Mutating an antibody Fv against an Actinomadura immunity protein 35 domain

Target, an Immunity protein 35 domain-containing protein from Actinomadura (possibly one domain of it): MDRCAGPLRHDLQAHPLDRPEAWRRADAWYTRTTGGRPVLLSVESFDHGFIARPAIPPPEAPDHVLIIDRDTAALTLWPAYATDTLATQYGRYRRGEL

Starting Fv: VH: EVQLQQSGAELVKPGASVKLSCTASGFPFTYYFMHWVKQRPEQGLEWIGRIIALSGVVKYDPKFQGKATITADTSSNSAYLQLSSLTSEDTAVYYCSRDDKQFILDYWGQGTLVTVSA VL: DIQMTQSPSSLSASLGGKVTITCKASQDIYDELAWYQHKPGKGPRLLIHYASRLEPGIPSRFSGSGSGRDYSFSISNLEPEDIATYYCLQDITLPTFGGGTKLEIK

Here is the predicted structure of the unmutated complex.
């Protein structure tokens, strides 16, 4: 059984985000990761924040997605699981269970 | 000018399938997402799903899993909704809409009426 | 799955008047709510997104407010073109529409 990996990094900025700001931060992260090449992202909202998912996974971060926490603005990298799985695993991560 | 032109009305028998089209013009189709929405007579709107035209990746409302199939053809700037195993509950107007990637459905097609009748 | 309860289901008002429509979510939706106008024979038209952000080209007599679970939409200075059905749409995880409000002007 594949386990959702815990966070690979996080951001300690601690104020609420809206979806446009989450998109801008995810876009900046992927642009830096690719060395300047833009990545088309979809951004989905869930109760703890936002999931940014590349339309075409870049080779620099294949099979991964980014979660942006609504409350803390932390950016964490996750395996490209389905949204329901990510929401569940992120909830566990926030509670310290991962 | 942004336009979403949907295919014409359909009259179909129960148990059949139908494929509806939505052809985009006036914007770079592959940079947007395409949504489908259902409206039954005297009832409200229901979100069916969305396709990312560039990759072909689709997200569905679970209620439409197995009923709806959403596809896109980037060479014709078109999105499609196929409905299978039609019943009277599928009689509705179906709308397409574009999404600027932040779930802002700013332009909509004119709708396609599907009537399922024995 | 988030339930959206929209009220009222229908209403009638006079030209030049004001109406208010509400949507209540079964859980917090963090202002991720849009308002649409829908007229027969046409596609829906986006009026407001993110609870209160008016779309370009939409008259300022349309407004939205609210937070948490409770959201409101108002039309002031009602005009004949405002005859329509209005819907809210939330998009946390799985998008769902409110049941709609049919507005008539007498």
């Amino acid at each position: 059984m594949d386990r959702c990996a815990g966070p690979l990094r996080h951001d300690l900025q601690a104020h609420p985000l809206d979806r446009p700001e989450a998109w801008r931060r995810a876009d900046a992260w992927y642009t830096r990761t690719t060395g300047g090449r833009p990545v088309l992202l979809s951004v989905e909202s869930f109760d703890h924040g936002f999931i940014a998912r590349p339309a075409i996974p870049p080779p620099e971060a294949p099979d991964h997605v980014l979660i942006i926490d609504r409350d803390t603005a932390a950016l964490t990298l996750w395996p490209a699981y389905a949204t329901d799985t990510l929401a569940t695993q992120y909830g566990r991560y926030r509670r310290g269970e991962l | 000018e942004v336009q979403l032109q949907q295919s014409g009305a359909e009259l179909v028998k129960p148990g059949a399938s139908v494929k509806l089209s939505c052809t985009a013009s006036g914007f770079p189709f592959t940079y947007y997402f395409m949504h489908w929405v259902k409206q039954r007579p005297e009832q409200g709107l229901e979100w069916i799903g969305r396709i990312i035209a560039l990759s072909g990746v689709v997200k569905y409302d679970p209620k439409f899993q197995g009923k709806a199939t959403i596809t896109a053809d980037t060479s014709s700037n078109s999105a499609y909704l196929q409905l299978s195993s039609l019943t009277s509950e599928d009689t509705a107007v179906y709308y397409c809409s574009r999404d600027d990637k932040q779930f802002i459905l700013d332009y909509w097609g004119q709708g396609t009426l599907v009537t399922v009748s024995a | 799955d988030i339930q959206m309860t929209q009220s009222p289901s229908s209403l009638s008002a006079s030209l030049g008047g004001k109406v208010t429509i509400t949507c209540k979510a079964s859980q917090d939706i963090y202002d991720e709510l849009a308002w649409y106008q829908h007229k027969p024979g046409k596609g829906p038209r986006l009026l407001i997104h993110y609870a209160s952000r008016l779309e370009p080209g939409i008259p300022s007599r349309f407004s939205g407010s609210g937070s948490g679970r409770d959201y409101s939409f108002s039309i002031s200075n009602l005009e004949p073109e405002d005859i329509a059905t209005y819907y809210c749409l939330q998009d946390i995880t799985l998008p769902t529409f409110g049941g709609g409000t049919k507005l008539e002007i007498k």

The target site spanned a helical patch (Arg19, Pro20, Trp23) next to Asp18, a strand from Leu41 to Ser45, and loop residues including Leu40, Phe46, Asp47, Ala55, Ile56 and Arg70. Numbering runs sequentially along each chain, without an antibody scheme. All structures and binding effects here were inferred by computation, not observed.

1. Heavy-chain Y31R/A53P/Q102H changed a residue in each heavy-chain CDR. Tyr31 grazed target Leu40, Ala53 had no steady contact, and Gln102 lay against target Pro20. The predicted interface was better than the starting design's, and this mutant became the running best. His102 reached target Trp23 as well as Pro20, while Arg31 and Pro53 still made little or no contact. The histidine ring may have suited those two target rings, but no mutation was tested alone.

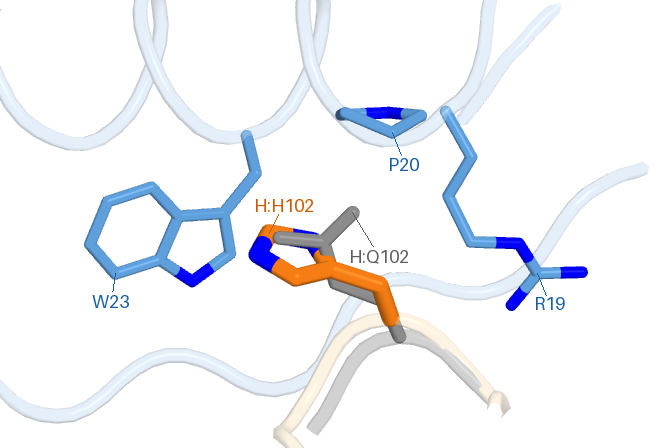
Heavy-chain Q102H with target Arg19, Pro20 and Trp23, with the old side chain gray, the new one orange and the target blue. In every panel, a dashed line is a polar contact in that particular model; the text follows the consensus of the predictions, so the two can differ.

2. Light-chain I92Y replaced a CDR-L3 residue that only brushed target Ser45, Phe46 and Arg70. In this mutant the modelled interaction was strengthened, and it was carried forward. Tyr92 packed against Ser45 and Phe46 and hydrogen-bonded to the backbone of Phe46 and Asp47. A ring with a polar tip probably suited this loop well enough to outweigh the hydrogen bonds lost by light-chain Gln27, Tyr30 and Thr93.

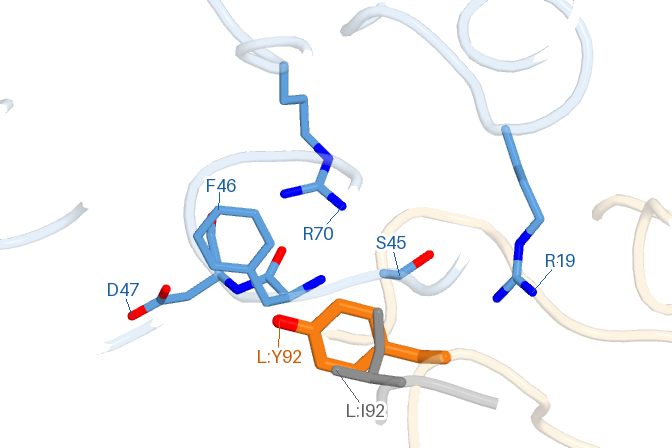
Light-chain I92Y with target Arg19, Ser45, Phe46, Asp47 and Arg70.

3. Heavy-chain S55R came with light-chain R53N. Ser55 in CDR-H2 rested on target Ala55, and Arg53 in CDR-L2 formed a salt bridge with target Asp18. The pair was a large predicted loss for binding, and no reliable pose emerged. Asparagine could not supply the charge pair and arginine may have crowded Ala55, so either could have been responsible.

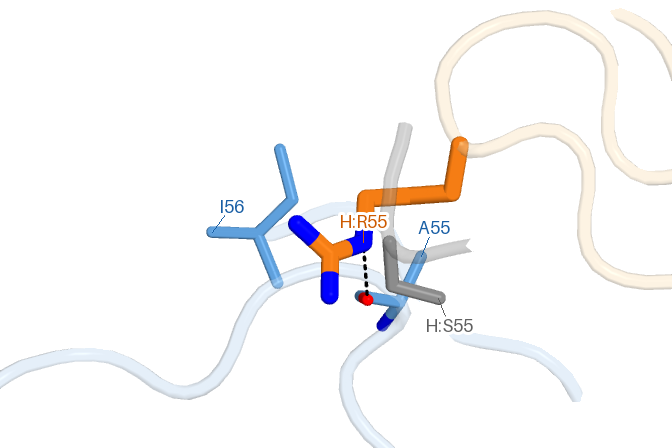
Heavy-chain S55R with target Ala55 and Ile56.

4. Heavy-chain F33W/K59D altered the CDR-H1 ring lying on target Leu40 and Ser42 and the CDR-H2 lysine paired with target Glu44. Given these mutations, the model expected greatly diminished binding. Trp33 kept only Ser42, and Asp59 had no steady partner. An acid near Glu44 was a plausible liability, though the bulkier ring may also have fitted poorly.

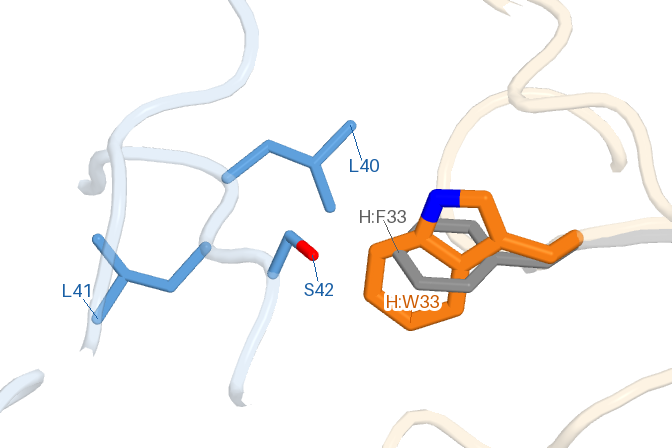
Heavy-chain F33W with target Leu40, Leu41 and Ser42, the old binder laid onto the new pose.

5. Light-chain E32Y/Y92W replaced Tyr92, on the target's Phe46 loop, and CDR-L1 Glu32, which salt-bridged target Arg19 and Arg70 and hydrogen-bonded to Ser45. The computed interface was far worse than that of the running best, and the Fv could not be placed with confidence. Losing the acid between two arginines was a likely cost, but tryptophan also lacked the hydroxyl of Tyr92.

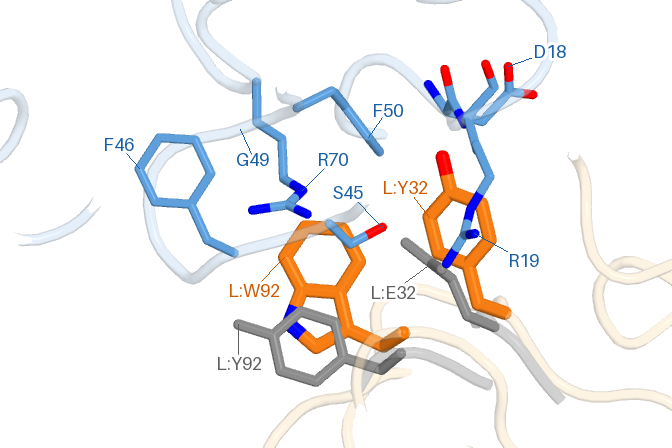
Light-chain E32Y/Y92W laid onto the earlier pose, with target residues including Arg19, Ser45, Phe46 and Arg70.

6. Light-chain P95S changed a CDR-L3 proline with no steady target contact. The predicted interaction was strengthened, making this the running best. Ser95 did not engage the target either, and light-chain Asp91 lost its salt bridge to target Arg19. The contacts did not explain the gain, although removing a proline might have let the loop settle differently.

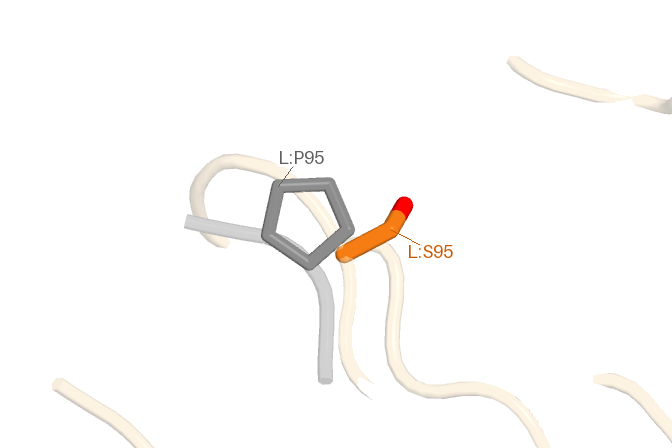
Light-chain P95S, with no target residue close enough to draw.

7. Heavy-chain F33L swapped the ring on target Leu40 and Ser42 for a smaller, branched side chain. It was a large loss for modelled binding. Leu33 held neither contact, and new packing of heavy-chain Phe103 on target Arg19 did not compensate. Since tryptophan had also lost Leu40, the shape of phenylalanine seemed to matter beyond its hydrophobicity.

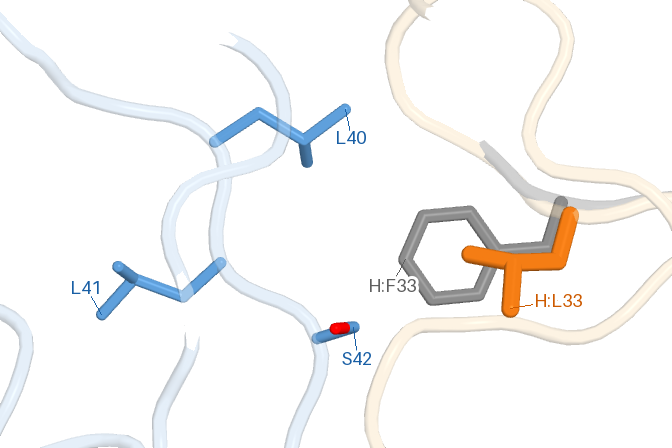
Heavy-chain F33L with target Leu40, Leu41 and Ser42.

8. Heavy-chain L54V shortened a CDR-H2 residue that touched target Leu40 and Ile56. The model expected essentially unaltered binding, so Leu54 stayed. Val54 kept Ile56 but lost Leu40, and heavy-chain Ser55 came away from target Ala55. A smaller hydrophobic side chain apparently sufficed here.

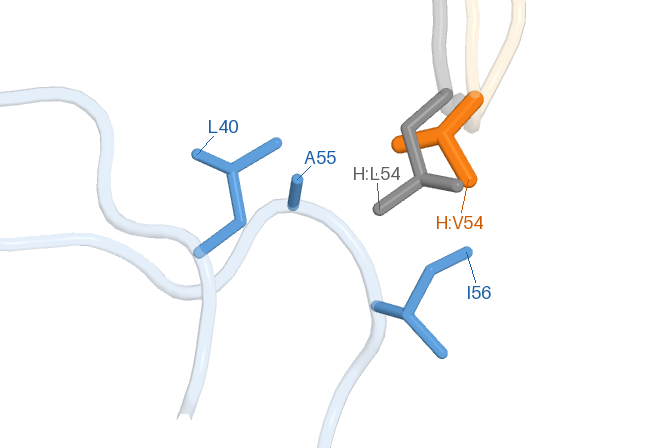
Heavy-chain L54V with target Leu40, Ala55 and Ile56.

9. Heavy-chain T30R put a long, charged side chain where CDR-H1 Thr30 skimmed target Leu40. The predicted interface was about equal to that of the running best, and the mutation was not kept. Arg30 was just as marginal a contact, suggesting that the position lay at the rim.

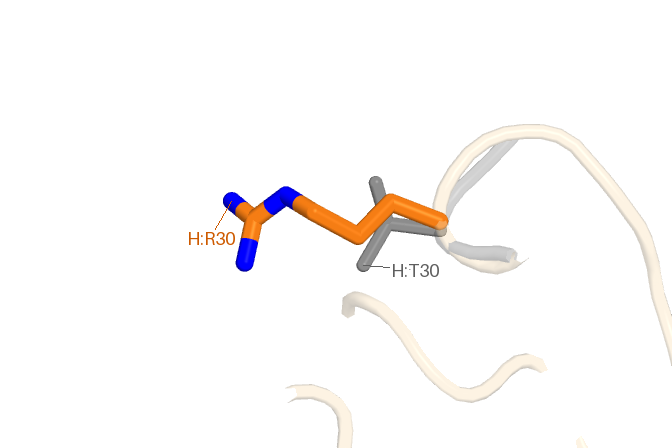
Heavy-chain T30R, with no target residue close enough to draw.

10. Heavy-chain I52D replaced a CDR-H2 isoleucine in light contact with target Leu40, Ser42 and Ala55. The modelled interaction was greatly weakened, with no dependable pose. A carboxylate beside this uncharged patch may have been costly to desolvate, or Ile52 may have supported its own loop. Sparse contact had not meant freedom to mutate.

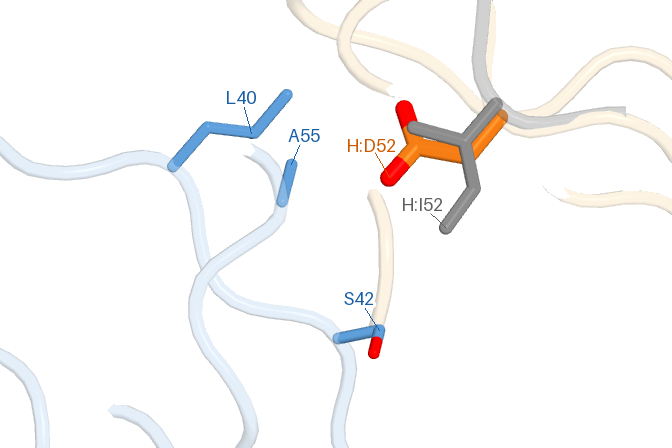
Heavy-chain I52D laid onto the earlier pose, with target Leu40, Ser42 and Ala55.

11. Heavy-chain S55Y came with light-chain Y92R, changing the residues on target Ala55 and on the Phe46 loop. Together they were a large predicted loss for binding. Tyr55 spread over target Leu40, Ala55, Ile56 and Pro57, while heavy-chain Leu54 lost Ile56. Arg92 only grazed target Arg19, Ser45 and Phe46, without the backbone hydrogen bonds. That loss probably outweighed the added packing, though Tyr55 was not tested separately.

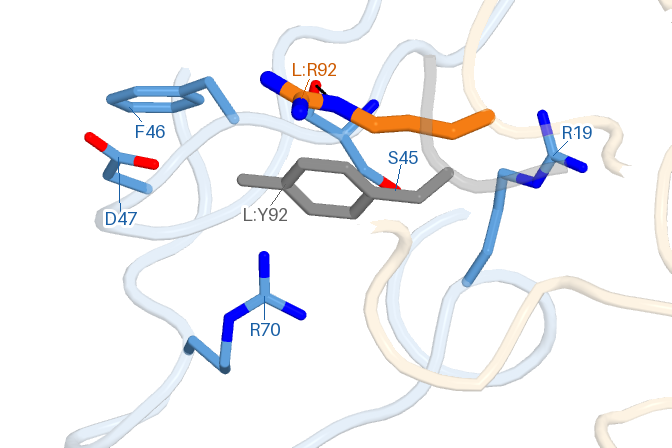
Light-chain Y92R with target Arg19, Ser45, Phe46, Asp47 and Arg70.

12. Heavy-chain V57T/K101S changed Val57, which had no steady contact, and CDR-H3 Lys101, which lay along target Trp23 and Leu40. Expected binding was about unaltered, and the running best stood. Thr57 stayed clear of the target, and Ser101 just brushed Trp23 and Leu41. The lysine's packing therefore seemed dispensable.

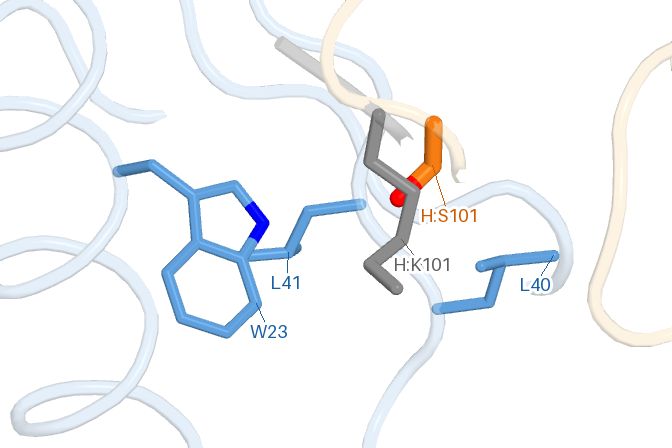
Heavy-chain K101S with target Trp23, Leu40 and Leu41.

13. Light-chain Y92L, on its own, replaced the tyrosine bound to target Ser45, Phe46 and Asp47. The computed interface was far worse than that of the running best. Leu92 kept Ser45 but lost the Phe46 packing and both hydrogen bonds. As with the original isoleucine, an aliphatic side chain appeared to be a poor substitute for the ring and hydroxyl.

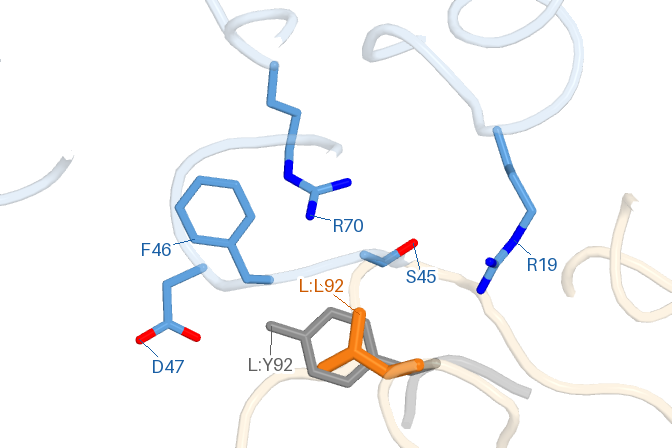
Light-chain Y92L with target Arg19, Ser45, Phe46, Asp47 and Arg70.

14. Light-chain Y30L changed the CDR-L1 ring resting on target Arg70. The predicted interaction was weakened. Leu30 still touched Arg70, but light-chain Tyr92 lost its hydrogen bond to the Phe46 backbone. Tyr30 may have helped position Tyr92, besides offering the arginine an aromatic face.

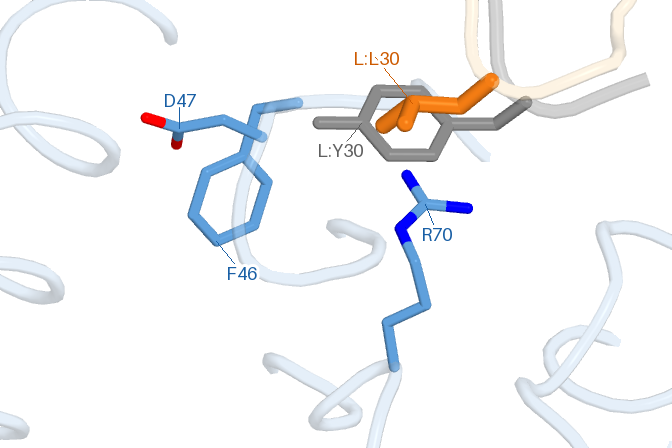
Light-chain Y30L with target Phe46, Asp47 and Arg70.

15. Light-chain Y30V/Y92I replaced both tyrosines, one on target Arg70 and the other on the Phe46 loop. This was a large loss for computed binding, and the pose became uncertain. The result agreed with the single leucine mutants, where an aliphatic side chain at either position had fared worse than tyrosine.

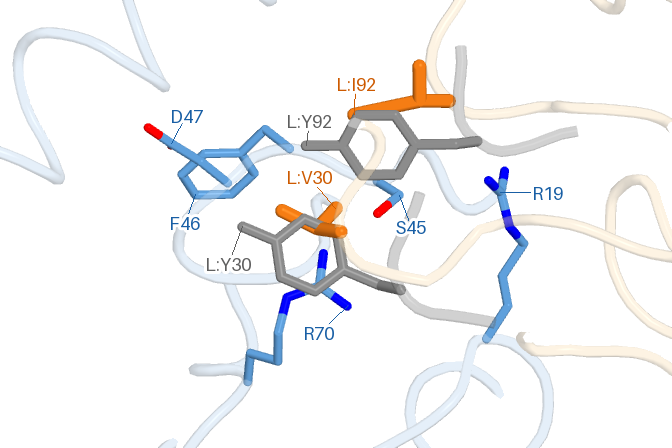
Light-chain Y30V/Y92I with target Arg19, Ser45, Phe46, Asp47 and Arg70.

16. Heavy-chain K101M came with light-chain Y30D/Y92S. Lys101 touched target Trp23 and Leu40, while the tyrosines covered Arg70 and the Phe46 loop. The model expected sharply diminished binding and found no convincing pose. Since position 101 had tolerated serine, the missing tyrosines were the likelier cause, although methionine was not tested alone.

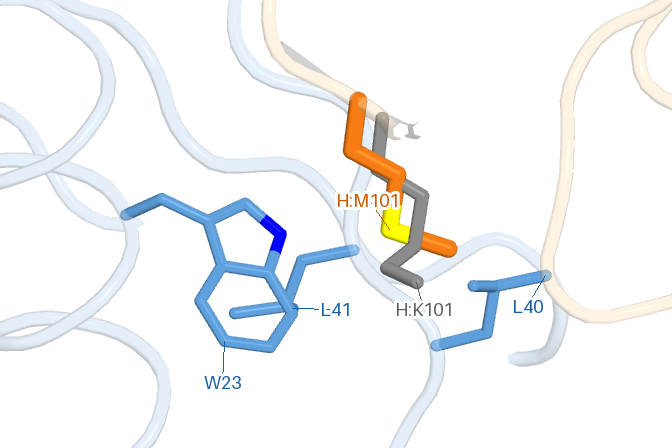
Heavy-chain K101M laid onto the earlier pose, with target Trp23, Leu40 and Leu41.

17. Heavy-chain I104A came with light-chain D91R. Ile104 in CDR-H3 had no steady contact, and Asp91 in CDR-L3 hydrogen-bonded through its own backbone to target Arg19. The predicted interface was better than that of the running best, and both mutations were kept. Arg91 preserved the backbone bond, which needed no particular charge, and Ala104 stayed off the target. Heavy-chain Phe103 now packed on target Arg19 and Pro20, His102 moved from Pro20 and Trp23 to Arg19, and Lys101 left Leu40. Repacking of CDR-H3 may have produced the gain, but neither mutation could be credited alone.

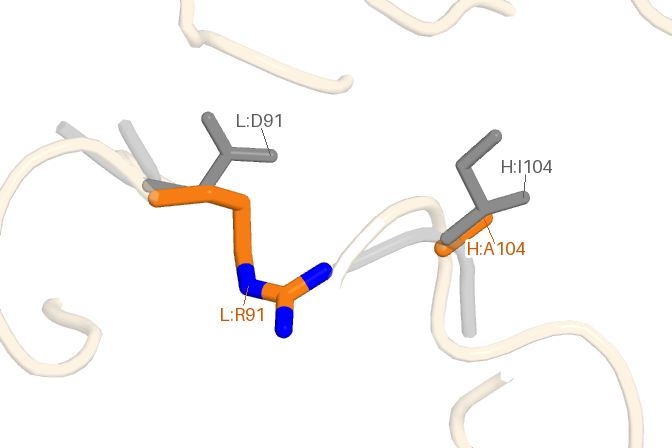
Light-chain D91R and heavy-chain I104A, with no target residue close enough to draw.

That mutant was the overall best, with a confidently modelled interface and far better predicted binding than the start. It carried heavy-chain Y31R/A53P/Q102H/I104A and light-chain D91R/I92Y/P95S.

Final Fv: VH: EVQLQQSGAELVKPGASVKLSCTASGFPFTRYFMHWVKQRPEQGLEWIGRIIPLSGVVKYDPKFQGKATITADTSSNSAYLQLSSLTSEDTAVYYCSRDDKHFALDYWGQGTLVTVSA VL: DIQMTQSPSSLSASLGGKVTITCKASQDIYDELAWYQHKPGKGPRLLIHYASRLEPGIPSRFSGSGSGRDYSFSISNLEPEDIATYYCLQRYTLSTFGGGTKLEIK

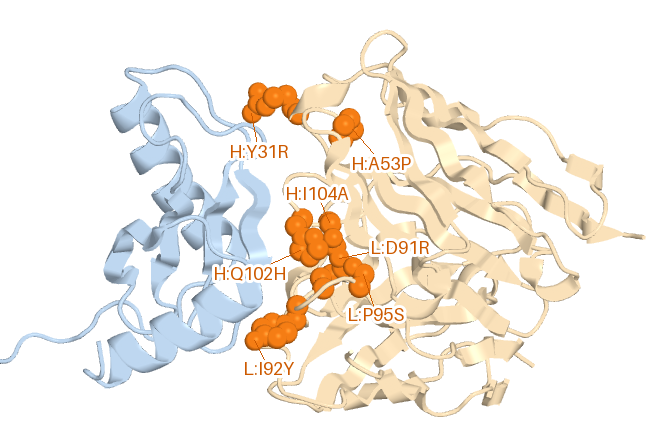
The final complex, with the target pale blue, the binder pale orange and side chains that differ from the start as orange spheres.

For this target, the predictions most clearly favored three aromatic residues: light-chain Tyr92 to pack on and hydrogen-bond to the Phe46 loop, light-chain Tyr30 against Arg70, and heavy-chain Phe33 over Leu40 and Ser42. Leucine was a predicted loss at each. In the best model, heavy-chain His102 and Phe103 and light-chain Tyr50 also covered the target's helical patch with rings.

The predictions also favored keeping light-chain Glu32 opposite target Arg19, light-chain Arg53 opposite Asp18 and heavy-chain Lys59 opposite Glu44, although each was only changed alongside another mutation. Heavy-chain positions 30, 54, 57 and 101 tolerated arginine, valine, threonine and serine, respectively. The changes to avoid were an acid at heavy-chain Ile52, loss of any of the three key rings and, more tentatively, bulk at heavy-chain Ser55 or disruption of those salt bridges.